# Reading a minibinder interface on a Verrucomicrobiota tetratricopeptide repeat protein

The binder covers a mostly helical surface near the N-terminus of a tetratrico peptide repeat group 5 domain-containing protein from Verrucomicrobiota. Glutamates sit at one end of this surface, aliphatic side chains fill the middle, and a histidine and a short loop close the other end. All structures here are predicted, and every outcome is computed from them rather than measured.

The target, possibly one domain of a larger protein: MTDTSETPAWKEELDIIVGARHGGQIDHVLDLLKKFDERFPKVAEINYQIAWTCDVLGKEAEALPYYEKAVALGLSENELAGALIGLGSTLRSLGHYDRAIKVLRSALAQFPDNREFEVFLAMALHGAGQNTEAMKLLLTTIADTTEDPGLTTYQRAIRFHASKL

The starting 68-residue minibinder: DDDDDDDDDESEEERRERQRLYREYFSAIEDFLEARANGGDPQDLSDLRALIRELYDALMRLGKFPKF

Co-folded model of the target and the binder:
């Protein structure tokens, strides 16, 4: 493991700023992140952390442009998956259901093993009134991922009935 | 003096101490960020990391901050 020798100079600084969120002074961390963004205005992860911090503060409308900028600037696959969850969930919370569905469907196509996208997509579908598709998706996700012995016993039946919705 | 660990009450003295530690904590973070930007001496950076950790721990011990 030699990751520290290849870590961007801003990464340790960002981690220290983000660590301050544990103190419950999240509005102050948001201010510090915004100042740090001024020093590194093209760093996607800083915008992602601002967006997340806005979400924690209940400022979904403010979070949205920061999620969009983070995605546009380019995130690693691990960060991108989290940012797309945040973007989709923020859009759903703001009532932008069609946009949330588009983002989450694209994210699921890009990250088919990240089954959490199916759950957030189902919530956005439900918000849009597309309840049959939401149910079909959740039943399929349950059948595919369950480790519960009772659900496992009925996996084939669940998949069959989901396919008939 | 029986109120030292009461989660609902914070004495004025405790509030002043918490606010002082908070200012020092964020000042240490800002100092670290400046030192990193200017190619600071490795020992100075190490000292600032240790200070940041110490202030973080002191703030957590005051018991007003939830852990994530």

The binder presents two helices and a C-terminal loop to target E12 and E13 at the acidic end, I16, I17, A20, V29 and L32 in the middle, and H22, G23, Q25 and H28 beyond. Each design is made from the running best and compared with it. Substitutions are always in the binder, and target residues are marked as such.

## Design 1: E30D/F32V

E30D/F32V is computed to be strongly unfavorable. On helix 1, binder E30 only grazes target L32, while F32 rests against target E13 and I16. Valine probably cannot reach as far as the ring, but the variant has no reliable predicted pose in which to check that.

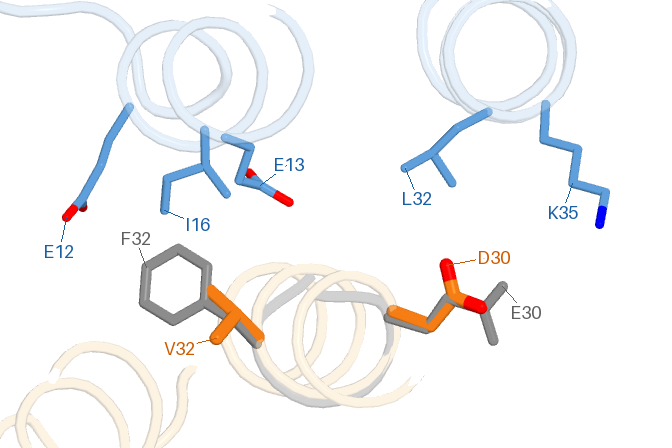
F32V and E30D laid onto the earlier pose near target E13, I16 and L32, with old side chains gray, new ones orange and target residues blue. Only one of the repeated predictions is pictured each time, with dashes for its possible hydrogen bonds; a bond that most other predictions lack is treated as absent in the text.

## Design 2: F32Y/R36Q/Y56E

This triple substitution is expected to reduce affinity. It adds a hydroxyl to the ring beside target I16, removes the charge behind R36's salt bridge to target E12, and replaces the helix 2 tyrosine that hydrogen-bonds to target H22. Any of these could hurt, and the uncertain pose does not separate them.

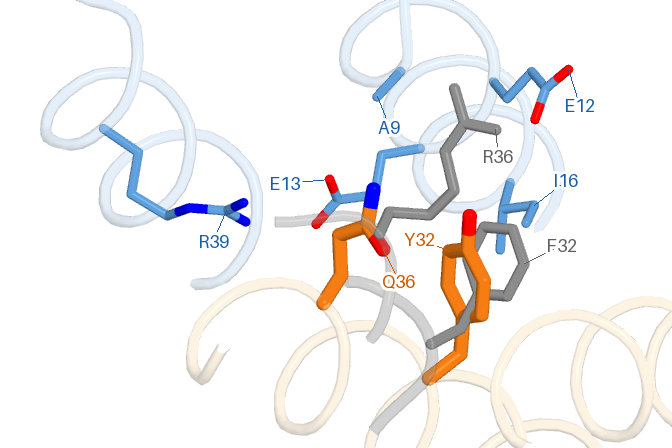
R36Q and F32Y with target A9, E12, E13, I16 and R39.

## Design 3: A37Y/F68Y

The A37Y/F68Y pair is computed to be unfavorable. Binder A37 on helix 1 brushes target R39, and the terminal F68 brushes target H22. A tyrosine may be too bulky in place of the alanine, though the variant's placement is too doubtful to show a clash.

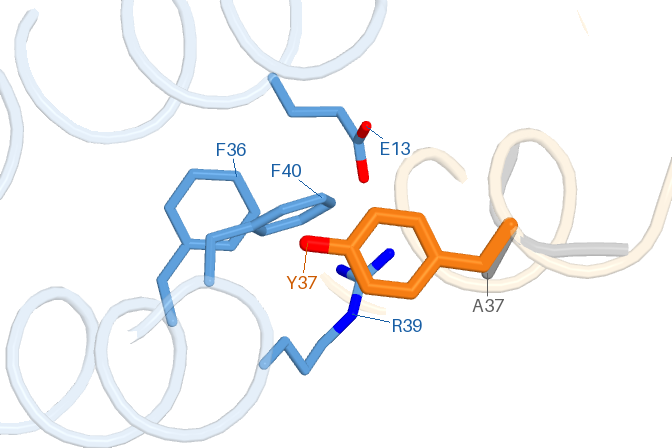
A37Y laid onto the earlier pose, near target E13, F36, R39 and F40.

## Design 4: R36K/R49E

Affinity is expected to fall with R36K/R49E. Both arginines, one from each helix, form salt bridges with target E12. Lysine keeps the charge, whereas glutamate puts an acid opposite an acid. Repulsion at position 49 is the likelier explanation, but no dependable pose supports it.

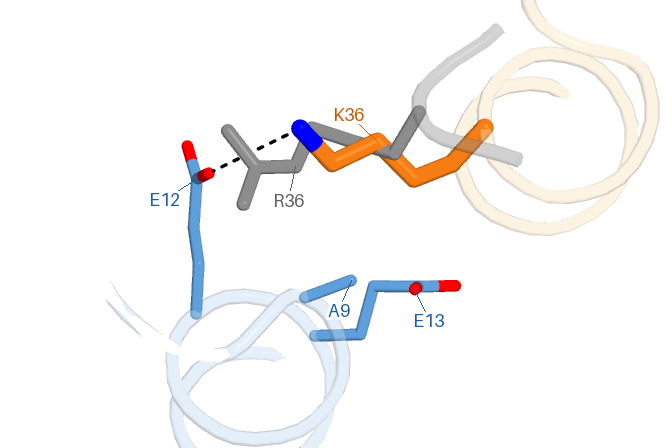
R36K with target A9, E12 and E13.

## Design 5: E30D

On its own, E30D is computed to be unfavorable. Aspartate keeps the charge but is shorter and less comfortable in a helix. The faint original contact with target L32 hardly explains the loss, and the new pose is unresolved. Design 1 fares worse still, suggesting that F32V adds a cost of its own.

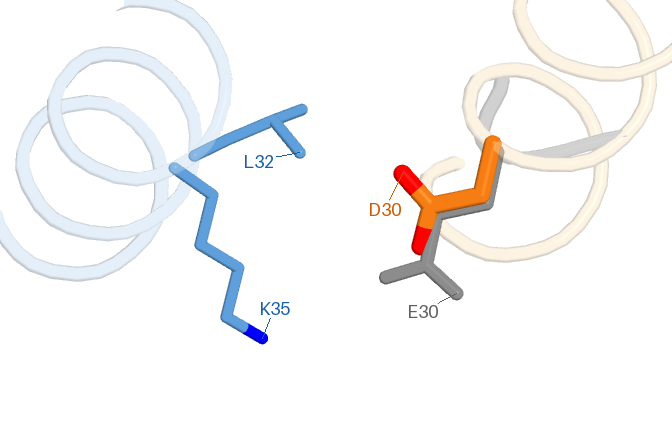
E30D laid onto the earlier pose, beside target L32 and K35.

## Design 6: L33W/M60S

L33W/M60S is expected to reduce affinity. Binder L33 on helix 1 nestles against target E13 and I17, while M60 on helix 2 makes no consistent contact. An indole may overfill the leucine's space, although the prediction cannot place this variant and the serine may also contribute.

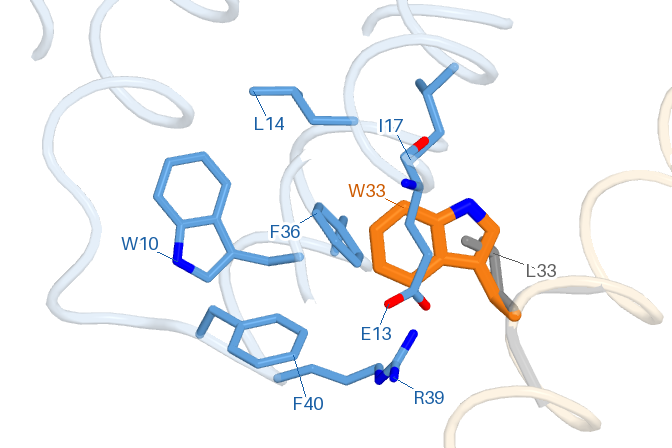
L33W laid onto the earlier pose, among target residues including E13, I17, F36 and R39.

## Design 7: Y22F/I29V/F65N

Together, these substitutions are computed to be unfavorable. Binder Y22 lies against target Q25, I29 against target I16, and the loop residue F65 against target G23. The changes remove a hydroxyl, trim a methyl group and make a hydrophobic contact polar. With no trustworthy new pose, their shares remain unknown.

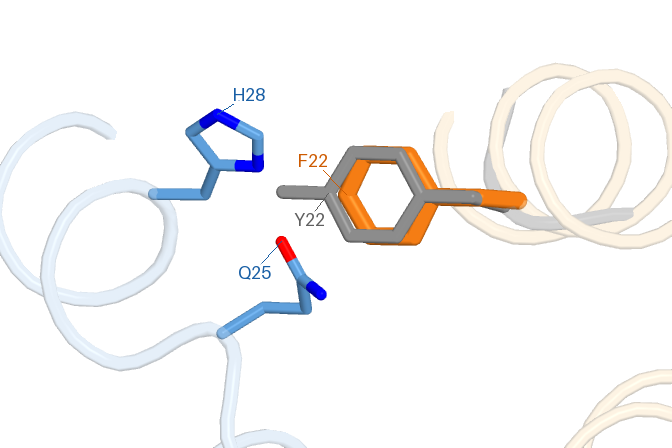
Y22F laid onto the earlier pose, next to target Q25 and H28.

## Design 8: R36Q

R36Q alone is expected to reduce affinity. The arginine pairs with target E12, leans on target E13 and hydrogen-bonds to the backbone of target A9. Glutamine can still donate hydrogen bonds, but it is shorter and neutral. The variant does not dock convincingly, and I infer that this acidic corner favors a long cation.

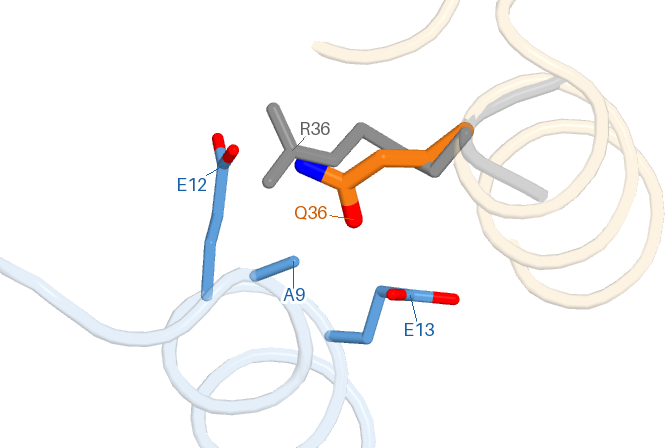
R36Q laid onto the earlier pose, with target A9, E12 and E13.

## Design 9: R49Q/P66M

The computed effect of R49Q/P66M is unfavorable. Glutamine cannot keep R49's salt bridge to target E12, and methionine replaces a loop proline that just reaches target H22. The new pose is uncertain. As in design 4, losing the positive charge at 49 is a plausible cause, but neither design isolates it.

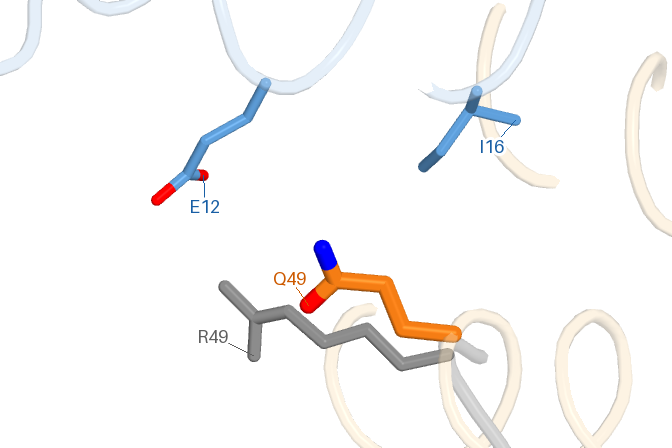
R49Q with target E12 and I16.

## Design 10: F26A/F68L

F26A/F68L is expected to reduce affinity sharply. Binder F26 on helix 1 sits among target A20, H28, V29 and L32, while F68 is peripheral. Alanine would leave that largely hydrophobic pocket empty, which makes it the main suspect, though no credible pose emerges for the pair.

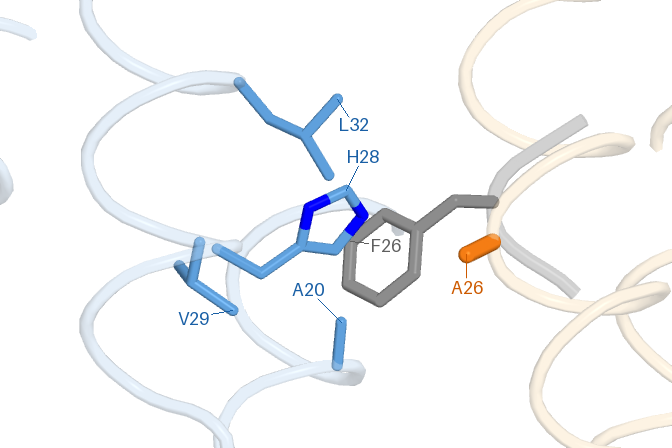
F26A with target A20, H28, V29 and L32.

## Design 11: F68V

F68V is computed to be favorable and becomes the running best. The phenylalanine only skims target H22, and the valine has no persistent contact in this model. Binder Y22 also loses its contact with target Q25, so the contacts do not explain the gain. The terminal ring is evidently dispensable in the prediction.

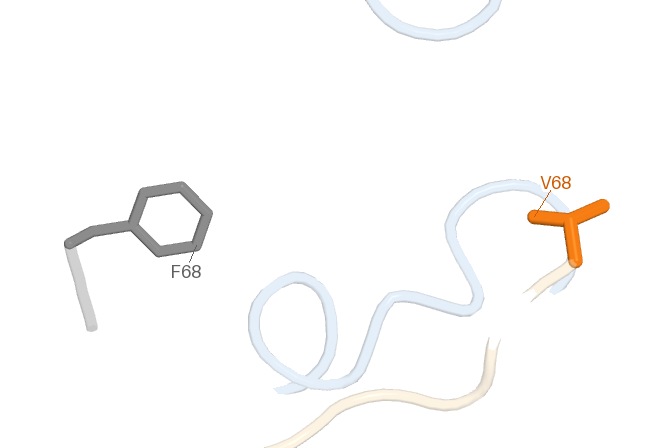
F68V, with the old binder laid onto the new pose and no target residue close enough to draw.

## Design 12: L33R/P66R

A large loss of affinity is expected from L33R/P66R. Binder L33 lies against target E13 and I17, and P66 now brushes target G23. Arginine might seem a good partner for the glutamate, but it also brings a bulky charged group to the isoleucine. That mismatch could explain the result, although the pose is unreliable and the loop changes too.

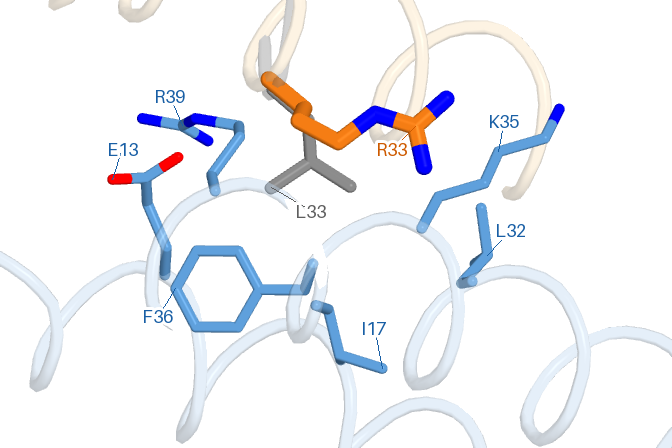
L33R laid onto the earlier pose, among target residues including E13, I17, K35 and R39.

## Design 13: I52A

I52A is computed to be strongly unfavorable. From helix 2, binder I52 meets target I16, which binder I29 and F32 also touch. Alanine presumably opens a gap in this hydrophobic cluster and may loosen the binder's own helix packing. The variant can no longer be placed with confidence.

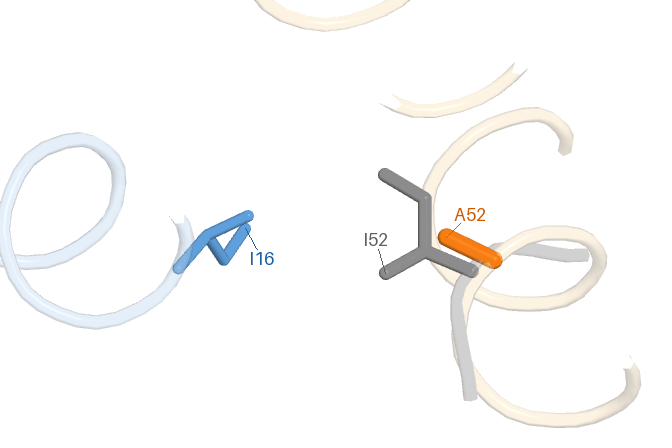
I52A laid onto the earlier pose, opposite target I16.

## Design 14: F65M/P66K

F65M/P66K is expected to enhance affinity, and both substitutions are carried forward. Methionine keeps the phenylalanine's contacts with target H22 and G23, while the light touch at position 66 shifts from target G23 to H22. A flexible side chain and a backbone freed of proline may let the loop settle better, but neither can be credited alone.

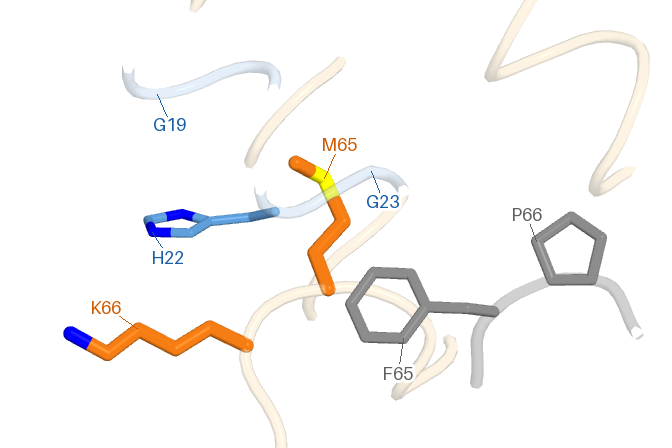
F65M and P66K near target G19, H22 and G23, with the old binder laid onto the new pose.

## Design 15: R36K/M60A/K67P

This combination is computed to be favorable, giving a new running best. K36 keeps the salt bridge to target E12 and still leans on target E13, but gives up the arginine's salt bridge to E13 and hydrogen bond to the target A9 backbone. Position 60 stays out of contact, and P67 lightly touches target H22, which K67 does not.

Proline may steady the loop, though the source of the gain is not isolated. Lysine at 36 is at least tolerated here, which strengthens the suspicion against R49E in design 4.

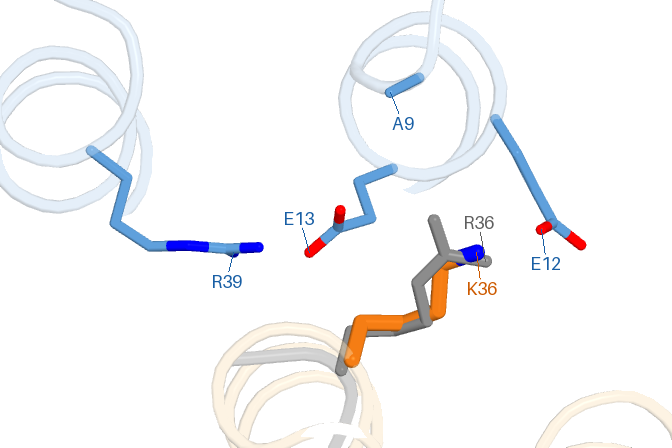
R36K with target A9, E12, E13 and R39.

## Design 16: Y22W/Y25N

Y22W/Y25N is expected to reduce affinity substantially. By now binder Y22 touches target G23 and Q25 and hydrogen-bonds to the G23 backbone. Tryptophan keeps the packing but loses that bond, and N25 gives up the tyrosine's contact with target A20.

The effects spread along helix 1: binder F26 loses target Q25, and E30 loses both a hydrogen bond to target H28 and contact with target L32. Binder Y56 gains contact with target G19 and hydrogen bonds to the backbone of target I16 and A20, apparently without compensating.

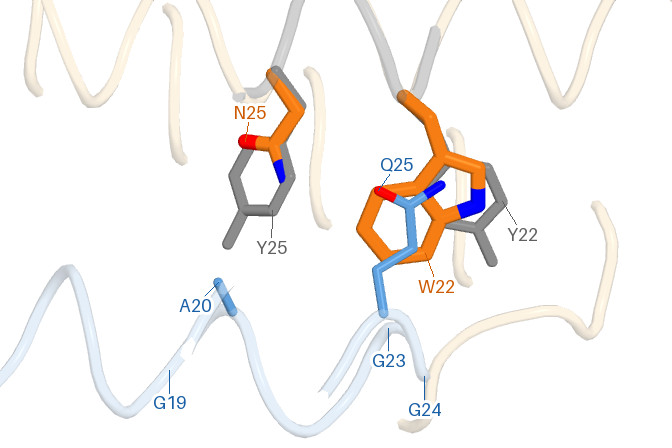
Y22W and Y25N with target G19, A20, G23, G24 and Q25.

## Design 17: I52T/K64N/M65K

The outcome of I52T/K64N/M65K is computed to be very unfavorable. Threonine puts a smaller, polar group against target I16, consistent with the sensitivity seen for I52A. In the loop, K64 only grazes target H22 and G23, while M65 rests on both and is exchanged for a charged residue. Without a settled pose, the loss cannot be apportioned.

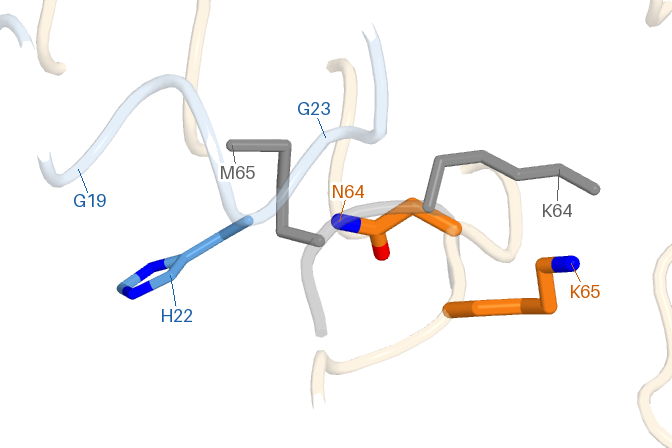
K64N and M65K laid onto the earlier pose, near target G19, H22 and G23.

## Design 18: D1S/L45I

D1S/L45I is expected to enhance affinity and takes over as the running best. Neither the N-terminal residue nor position 45 on helix 2 makes lasting contact with the target, before or after. Any benefit is presumably indirect, perhaps through the binder's own packing or its slightly lower negative charge.

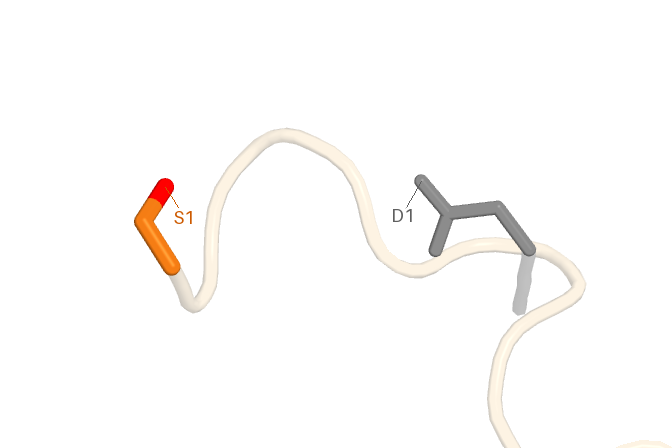
D1S, with the old binder laid onto the new pose and no target residue near enough to draw.

## Design 19: L33A

L33A is computed to be strongly unfavorable. The leucine fits against target E13 and I17, and its backbone hydrogen-bonds to target R39. Alanine loses I17 and the hydrogen bond, keeping only glancing contact with E13 and R39. Binder K36 also loses its salt bridge to target E12, suggesting that the leucine helps seat this end of the helix. With L33W and L33R, this points to a medium-sized hydrophobic side chain.

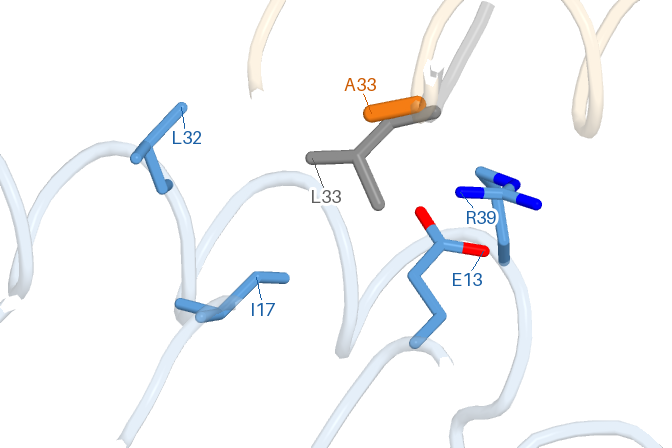
L33A with target E13, I17, L32 and R39.

## The overall best

Design 18 is the overall best, carrying D1S/R36K/L45I/M60A/F65M/P66K/K67P/F68V. It is computed to be far more favorable than the start, and its interface is predicted with confidence.

Its sequence: SDDDDDDDDESEEERRERQRLYREYFSAIEDFLEAKANGGDPQDISDLRALIRELYDALARLGKMKPV

In this model the C-terminal loop gathers around target H22. Binder M65, P67 and V68 all lie against it, K66 forms a backbone-to-backbone hydrogen bond with it, and V68 also reaches target W52.

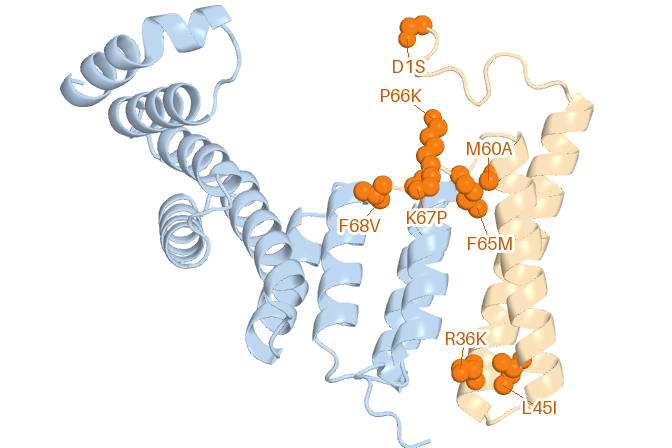
The final complex, with the target pale blue, the binder pale orange and side chains that differ from the start shown as orange spheres.

## What this target wants from a binder

The predictions favor a well-filled hydrophobic center. Binder L33 against target I17 and I52 against target I16 have the clearest support, since alanine at either position alone is very costly. F26 in the pocket formed by target A20, H28, V29 and L32, and I29 and F32 beside target I16, also look worth keeping, though they change only alongside other residues.

At the acidic end, the models favor long positive side chains at binder 36 and 49, facing target E12. Lysine or arginine serves at 36, and 49 is best left as arginine. At the other end, they favor keeping Y22 by the target G23 backbone, Y25 over target A20, E30 within reach of target H28, and Y56 by target H22. The C-terminal loop offers the most room for change, with methionine at 65 and valine at 68 in the preferred version.

The changes to avoid, as far as these predictions go, are shrinking the central hydrophobic residues or making them polar, crowding positions 33 and 37, shortening E30, and removing positive charge opposite target E12.